# Reading a minibinder's interface with a cupin barrel

The target, a Cupin 2 conserved barrel domain protein: MKISKLDDMFKGWFVGNFDPTLLKTNDVEVAVKSYKKGDYEEAHFHKIATEITVIVSGKVKMNGQTYVAGDIIVIEPNESTDFEALEESVNVVVKHPGANDDKYLVES

The starting minibinder, 88 residues long: GLNMEGFTPDQKRIVRLFARMVARANRGEKASPADIDEFMTLLRGSKDKDFKRALVKYQRELWANPRARAMLKQLDKVPGKRALMNER

Predicted starting complex, target first:
Amino acid sequence: MKISKLDDMFKGWFVGNFDPTLLKTNDVEVAVKSYKKGDYEEAHFHKIATEITVIVSGKVKMNGQTYVAGDIIVIEPNESTDFEALEESVNVVVKHPGANDDKYLVES
Amino acid sequence: GLNMEGFTPDQKRIVRLFARMVARANRGEKASPADIDEFMTLLRGSKDKDFKRALVKYQRELWANPRARAMLKQLDKVPGKRALMNER
């Protein structure tokens, strides 16, 4: 049994083909991400990966819609999303398959 | 750090500010608020996704260094600016 801390993972990523990781794989990438109120991600998309976001706590806005704890959002490849934390929030993010350099900004 | 050949003046300034923050972290010092503010302002104004991706990859390399990691966590605490780097 090995013990690690989420705070030692880079931007909350703890499974995937990167360093540090707890399980090196190209099959999936998994993160737990914490956000402060007002944290924001510009509109972006993935060409390869499906991204699944579980709202564990807090309140967020994605593509003009508000989501709260218990909501799960699935973003398909080539589907654009943005993100804003409307309050302190914790999310689980799953991406399948894993893919390095698969994040693209809308309107460069 | 990064090879700056071909970078714009703003990109070169971003890299120099980042290098300064790393150097201070290696001396056990926190990044200055002024350097953080200028770094985030220039980075927010940058639309070059390849440049931003290169910076995130460099941050991941620095994550193995506890002092650099502490500085990177300080940057992540800046309100509304964590997502400017748009990468895992």

The binder's helices 3 and 4 meet the target's D7 to K11 stretch, where M9 and F10 offer nonpolar surface among charged neighbours. Helix 3 also reaches target D101, K103 and L105, while helix 5 lies against the strands carrying target Y35 and Y40.

Every structure and binding outcome here comes from computation, not experiment. Each variant is built on and compared with the best design so far, called the template. Replacements are always in the binder.

## Helix 3, helix 5 and their surroundings

K49, on helix 3, rests against target L105. How does K49L alter the interaction?

Prediction: It is greatly enhanced, and this variant becomes the template. Leucine contacts target K103, Y104 and L105, and binder K81 gains bonds to target D39 and Y40. A nonpolar side chain probably suits this strand better than a positive charge near target K103.

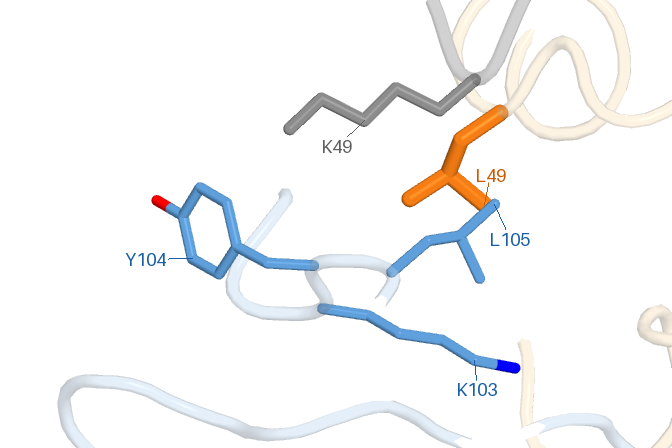
K49L beside target K103, Y104 and L105, with the old side chain gray, the new one orange and target residues blue. These views use one predicted model apiece and draw its polar contacts as dashes; the description keeps to bonds found in a majority of the models.

Binder R82 now touches target Y40 and forms a salt bridge with E42, while binder E87's backbone hydrogen-bonds to target W13. Would R82Q with E87V hurt binding?

Prediction: Yes, badly. Glutamine keeps the Y40 contact without the salt bridge, and valine finds no lasting partner. The lost bonds may matter, but neither replacement can be blamed alone.

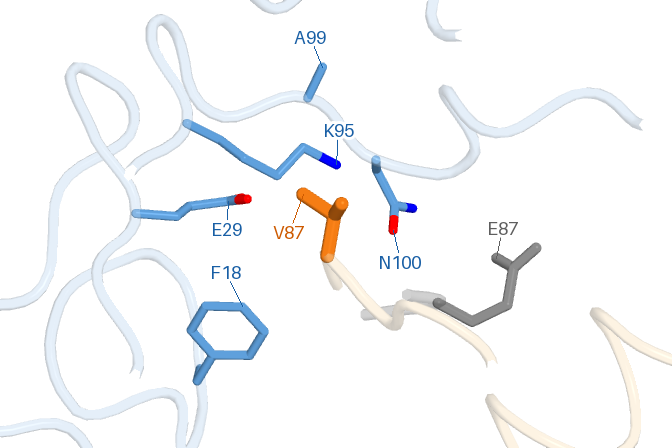
E87V, with the old binder overlaid on the new pose, near target F18, E29 and N100.

A19, on helix 1, has no regular contact with the target. Is A19E an improvement or a regression?

Prediction: Neither; it performs about on par and is not kept. Glutamate finds no partner either, which probably explains the tolerance, although some contacts lapse elsewhere.

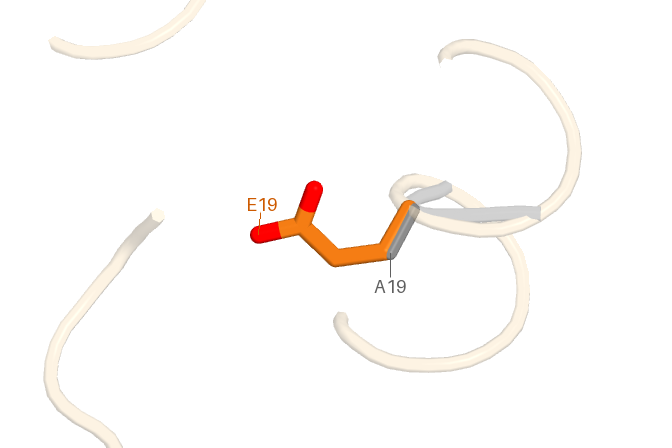
A19E, with no target residue close enough to draw.

On helix 5, K81 bonds to target D39 and Y40, and R82 engages target Y40 and E42. Does K81Y with R82Q make a stronger binder?

Prediction: Yes, stronger, and both enter the template. Tyrosine only grazes target K11, glutamine lies against target Y35, and binder A83 settles onto target Y35, D39 and Y40. This repacking may outweigh the lost salt bridges.

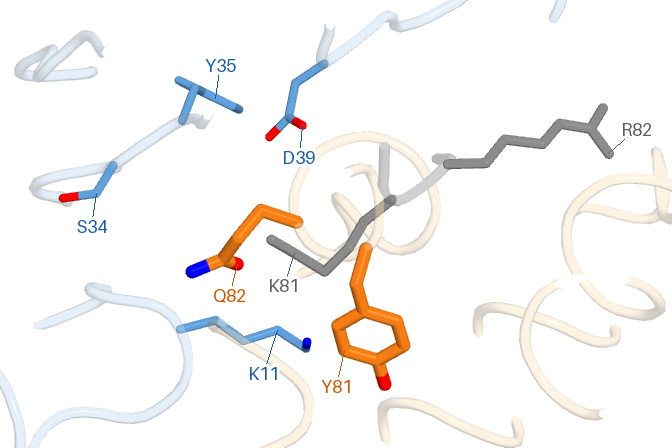
K81Y and R82Q, with the old binder overlaid on the new pose, near target K11, Y35 and D39.

## From helix 4 to the tail

R69, on helix 4, forms a salt bridge with target D8, and the backbone of binder loop residue G80 bonds to target D39. What do R69Y and G80N do to the interaction?

Prediction: It is diminished. Tyrosine hydrogen-bonds to target D7 and D8, while asparagine keeps the D39 bond and adds one to target Y40. These may not repay the loss of a charge pair or of glycine's flexibility.

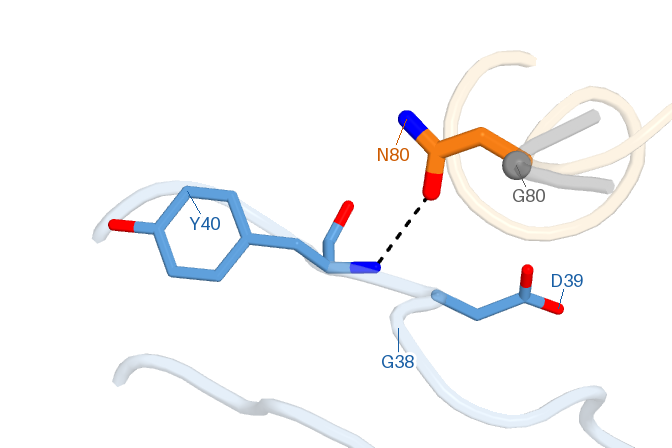
G80N beside target G38, D39 and Y40.

A83, on helix 5, sits against target Y35, D39 and Y40. Would A83M hurt how the binder sticks?

Prediction: No, likely no real effect, and alanine stays. Methionine also reaches target E41 and F83, but binder N86 loses hydrogen bonds to target K33 and Y35, so the changes may cancel.

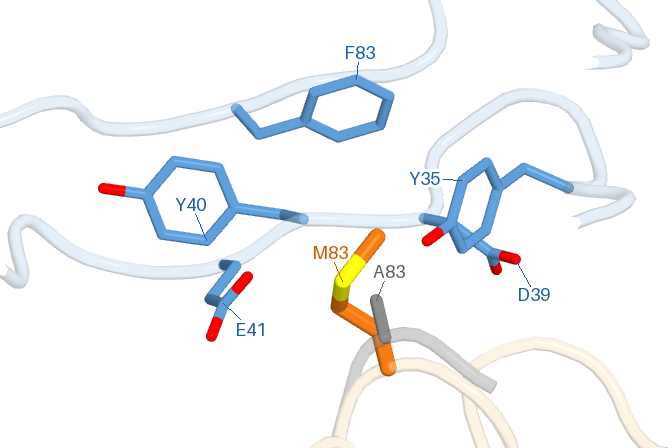
A83M among target Y35, D39, Y40, E41 and F83.

L72, on helix 4, has no stable target contact, and E87, in the binder's tail, pairs with target K103. Is L72I with E87V an improvement or a regression?

Prediction: An improvement, and both are carried forward. Isoleucine merely brushes target K11, as valine does target K103. The benefit may be indirect, since binder Q59 gains a hydrogen bond to K11 and binder R88 one to target H46. The template now holds R82Q and E87V, which fared badly together earlier, so their surroundings appear to matter.

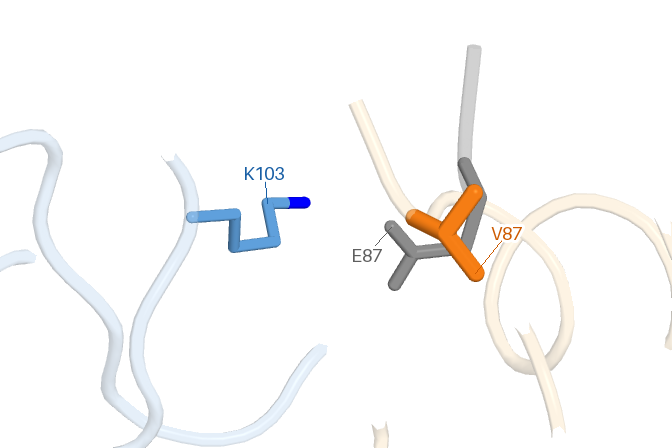
E87V beside target K103.

Q82, on helix 5, lightly touches target K33, S34 and D39. Is the Q82R variant a stronger binder than the template?

Prediction: No, much weaker. Arginine bonds to the backbone of target S34 but brings its charge near target K36. Repulsion may contribute, as may lost contacts at binder K47, L49 and R60.

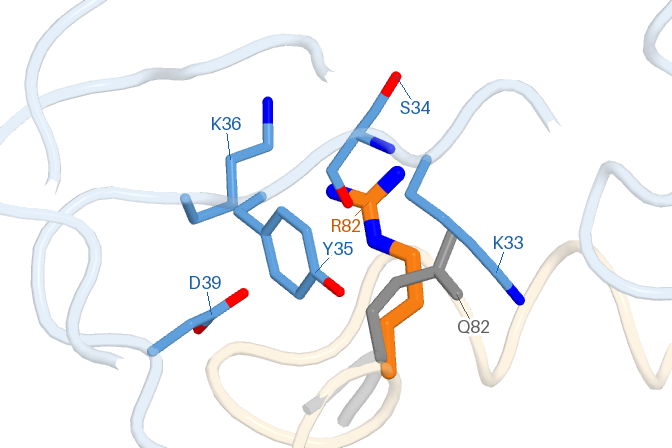
Q82R near target K33, S34, Y35 and K36.

## The charged contacts

On helix 3, L49 touches target K103, while R53 forms a salt bridge with target D101 and bonds to K103's backbone. How do L49F and R53M alter the interaction?

Prediction: It is sharply diminished. Phenylalanine contacts target K103 and L105, and methionine still touches D101 but makes neither polar bond. Losing those bonds is a likely cause, though the replacements are not separated.

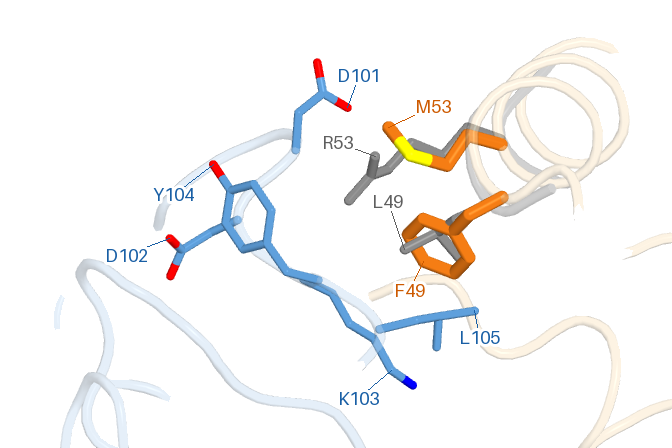
L49F and R53M along target D101 to L105.

D76, on helix 4, pairs with target K11, and binder Q82 skims target K33, S34 and D39. Would D76E with Q82Y hurt binding?

Prediction: Yes, considerably. Glutamate keeps the salt bridge, and tyrosine spreads across target K11, K33, S34 and Y35. Binder K73 and R88 lose bonds to target D8 and H46, respectively, so the added bulk may unsettle the fit.

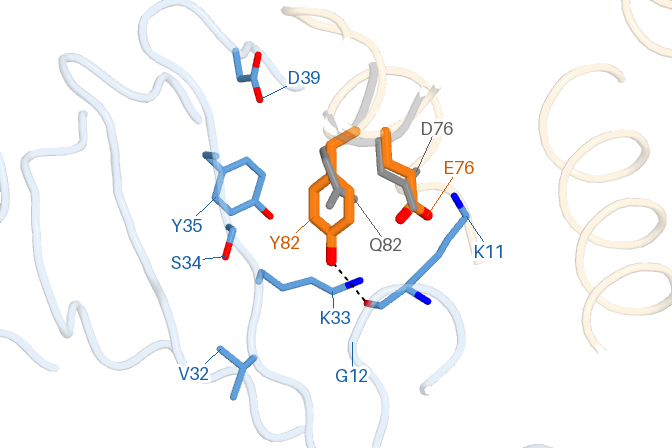
D76E and Q82Y near target K11, K33, S34 and Y35.

In the binder's loops, P79 grazes target K36 and D39, and N86 hydrogen-bonds to target E41 and K103. Is P79D with N86D an improvement or a regression?

Prediction: A large regression. The aspartates gain salt bridges to target K36 and K103, but binder D86 sits against the negative E41. Turning a hydrogen bond into a repulsion plausibly outweighs those gains.

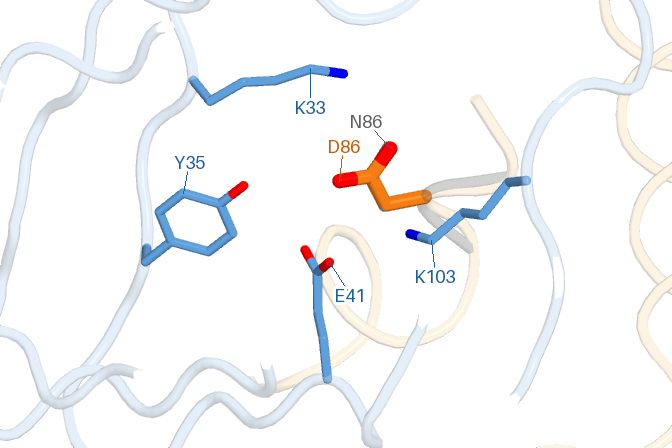
N86D among target K33, Y35, E41 and K103.

## Around target F10 and K11

W63, on helix 3, covers target D8, M9, F10 and P20 and bonds to D8's backbone. Binder A83 meets target Y35, D39 and Y40. Does W63H with A83N bind more strongly?

Prediction: No, far more weakly. No reliable bound arrangement emerges, so new contacts cannot be described. Histidine may be too small and polar to stand in for tryptophan, though asparagine could share the blame.

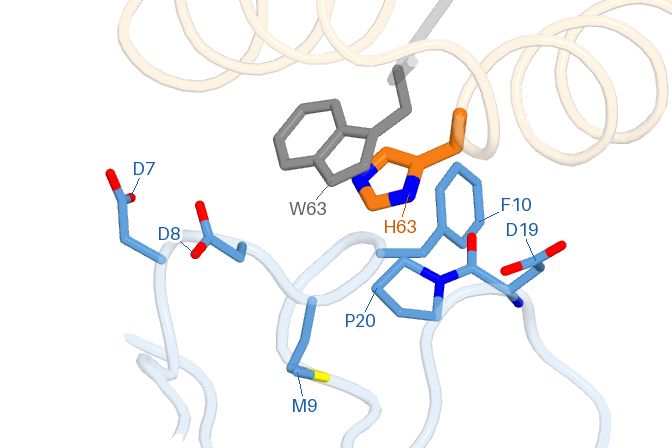
W63H near target D8, M9, F10 and P20.

Binder D76 forms a salt bridge with target K11, which binder Y81 only just reaches. How do D76K and Y81F change the interaction?

Prediction: It is greatly diminished. The new lysine makes only glancing contact with target K36, and phenylalanine has no consistent partner. Reversing the charge that faced K11 is the likelier cause.

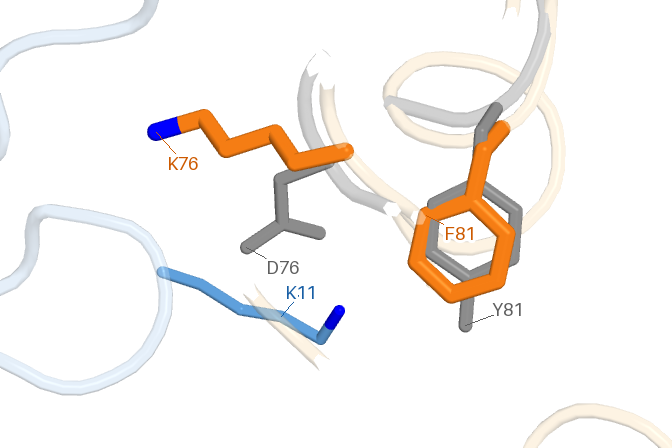
D76K and Y81F with target K11.

On helix 3, Q59 contacts target F10 and K11, while R60 contacts target F10, F18 and D19. Would Q59E with R60Q hurt binding?

Prediction: No, likely little effect, and the template stands. Both still touch F10. Glutamate's new salt bridge with K11 may offset the contacts with F18 and D19 that glutamine gives up.

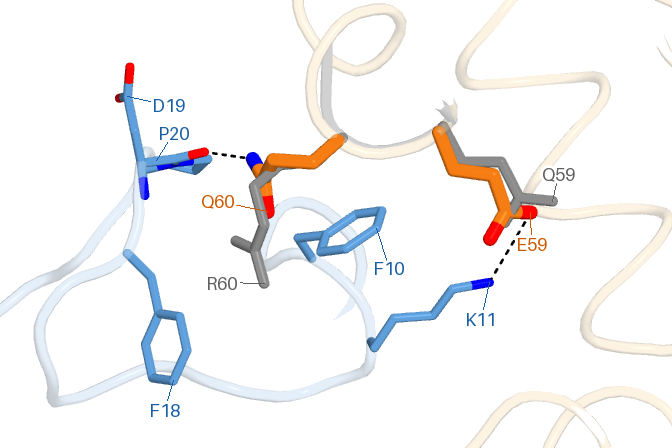
Q59E and R60Q near target F10, K11, F18 and D19.

## Across the binding face

A54, on helix 3, makes no sustained target contact, and binder Q82 brushes target K33, S34 and D39. Does A54K with Q82R make a stronger binder?

Prediction: No, much weaker. Lysine finds no partner, while arginine again bonds to target S34, and binder K47, L49 and R60 lose the same contacts as with Q82R alone. Arginine is therefore probably enough to explain the drop.

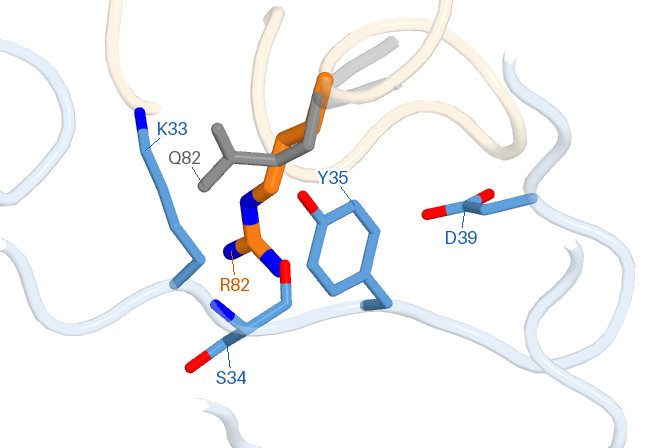
Q82R beside target K33, S34, Y35 and D39.

Binder R53 holds target D101 and K103, and binder A83 lies on target Y35, D39 and Y40. What happens to the interaction with R53D and A83T?

Prediction: It is severely diminished. Threonine adds contact with target E41 and a bond to Y40's backbone, but aspartate loses arginine's bonds and faces D101 with a like charge. That reversal probably dominates.

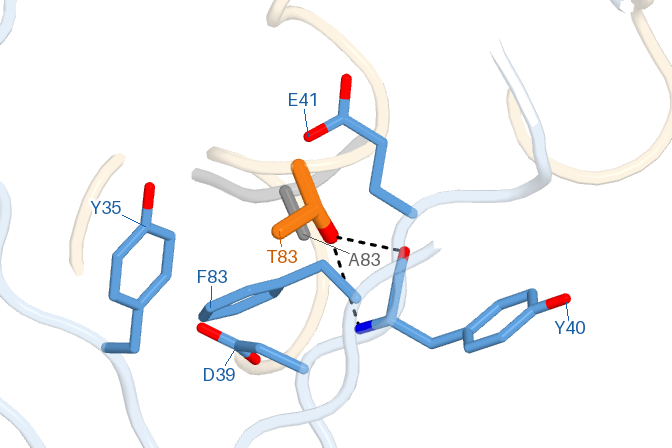
A83T among target Y35, D39, Y40 and E41.

Binder W63 spans target D8, M9, F10 and P20, while binder D76 pairs with target K11. Would W63L with D76E hurt how the binder sticks?

Prediction: Yes, a great deal. Leucine has no stable hold on the patch, glutamate scarcely reaches K11, and binder Q59 and R60 lose contacts too. The missing ring is a plausible cause, but D76E also appears in another poor variant.

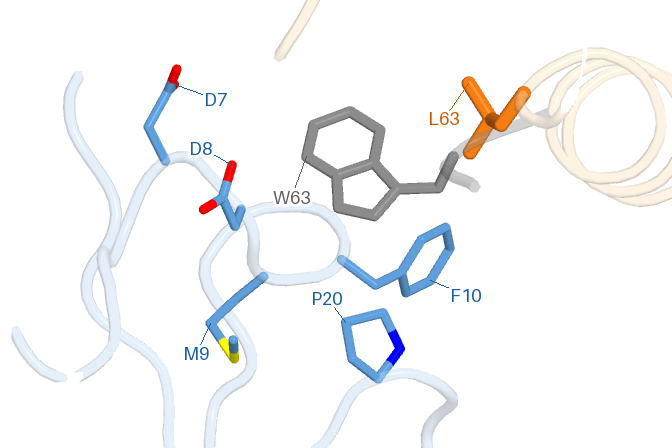
W63L near target D8, M9, F10 and P20.

N86, in the binder's tail, hydrogen-bonds to target E41 and, through its backbone, to target K103. Is N86Q an improvement or a regression?

Prediction: Neither; it is roughly on par, and asparagine stays. Glutamine keeps the backbone bond and trades the E41 hydrogen bond for bonds to target K33 and Y35, apparently an even exchange.

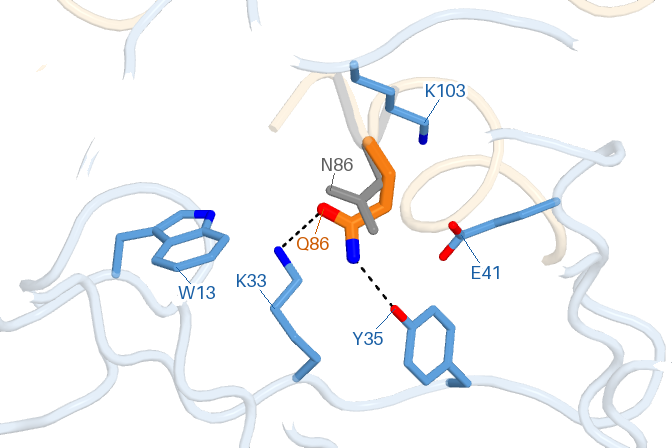
N86Q among target K33, Y35, E41 and K103.

## The whole interface

The best design carries K49L, L72I, K81Y, R82Q and E87V. It has a confidently modelled interface and is predicted to bind far better than the start.

Its sequence: GLNMEGFTPDQKRIVRLFARMVARANRGEKASPADIDEFMTLLRGSKDLDFKRALVKYQRELWANPRARAMIKQLDKVPGYQALMNVR

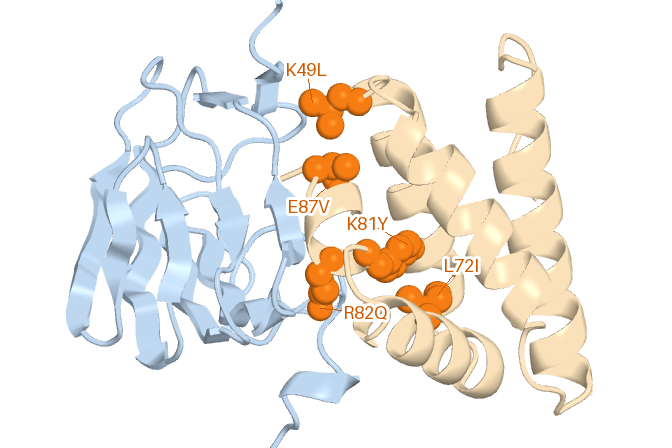
The final complex, with the target pale blue, the binder pale orange and side chains that differ from the start as orange spheres.

So what does this target want? On the binder's helix 3, the predictions favor leucine at 49 beside target K103, arginine at 53 against target D101, and tryptophan at 63 over target M9, F10 and P20. On helix 4, they favor complementary charges, with R69 facing target D8 and D76 facing target K11. Of these preferences, only leucine's is isolated by a single replacement.

Around helix 5, they favor glutamine at 82 in the company of binder I72, Y81 and V87, and a neutral amide at 86. Position 83 accepts alanine or methionine.

In this setting, the predictions argue against arginine at 82, a smaller side chain at 63, and like charges facing target K11, E41 or D101. Extra contacts from a larger side chain bring no assured gain in predicted binding, since others can be lost across the interface.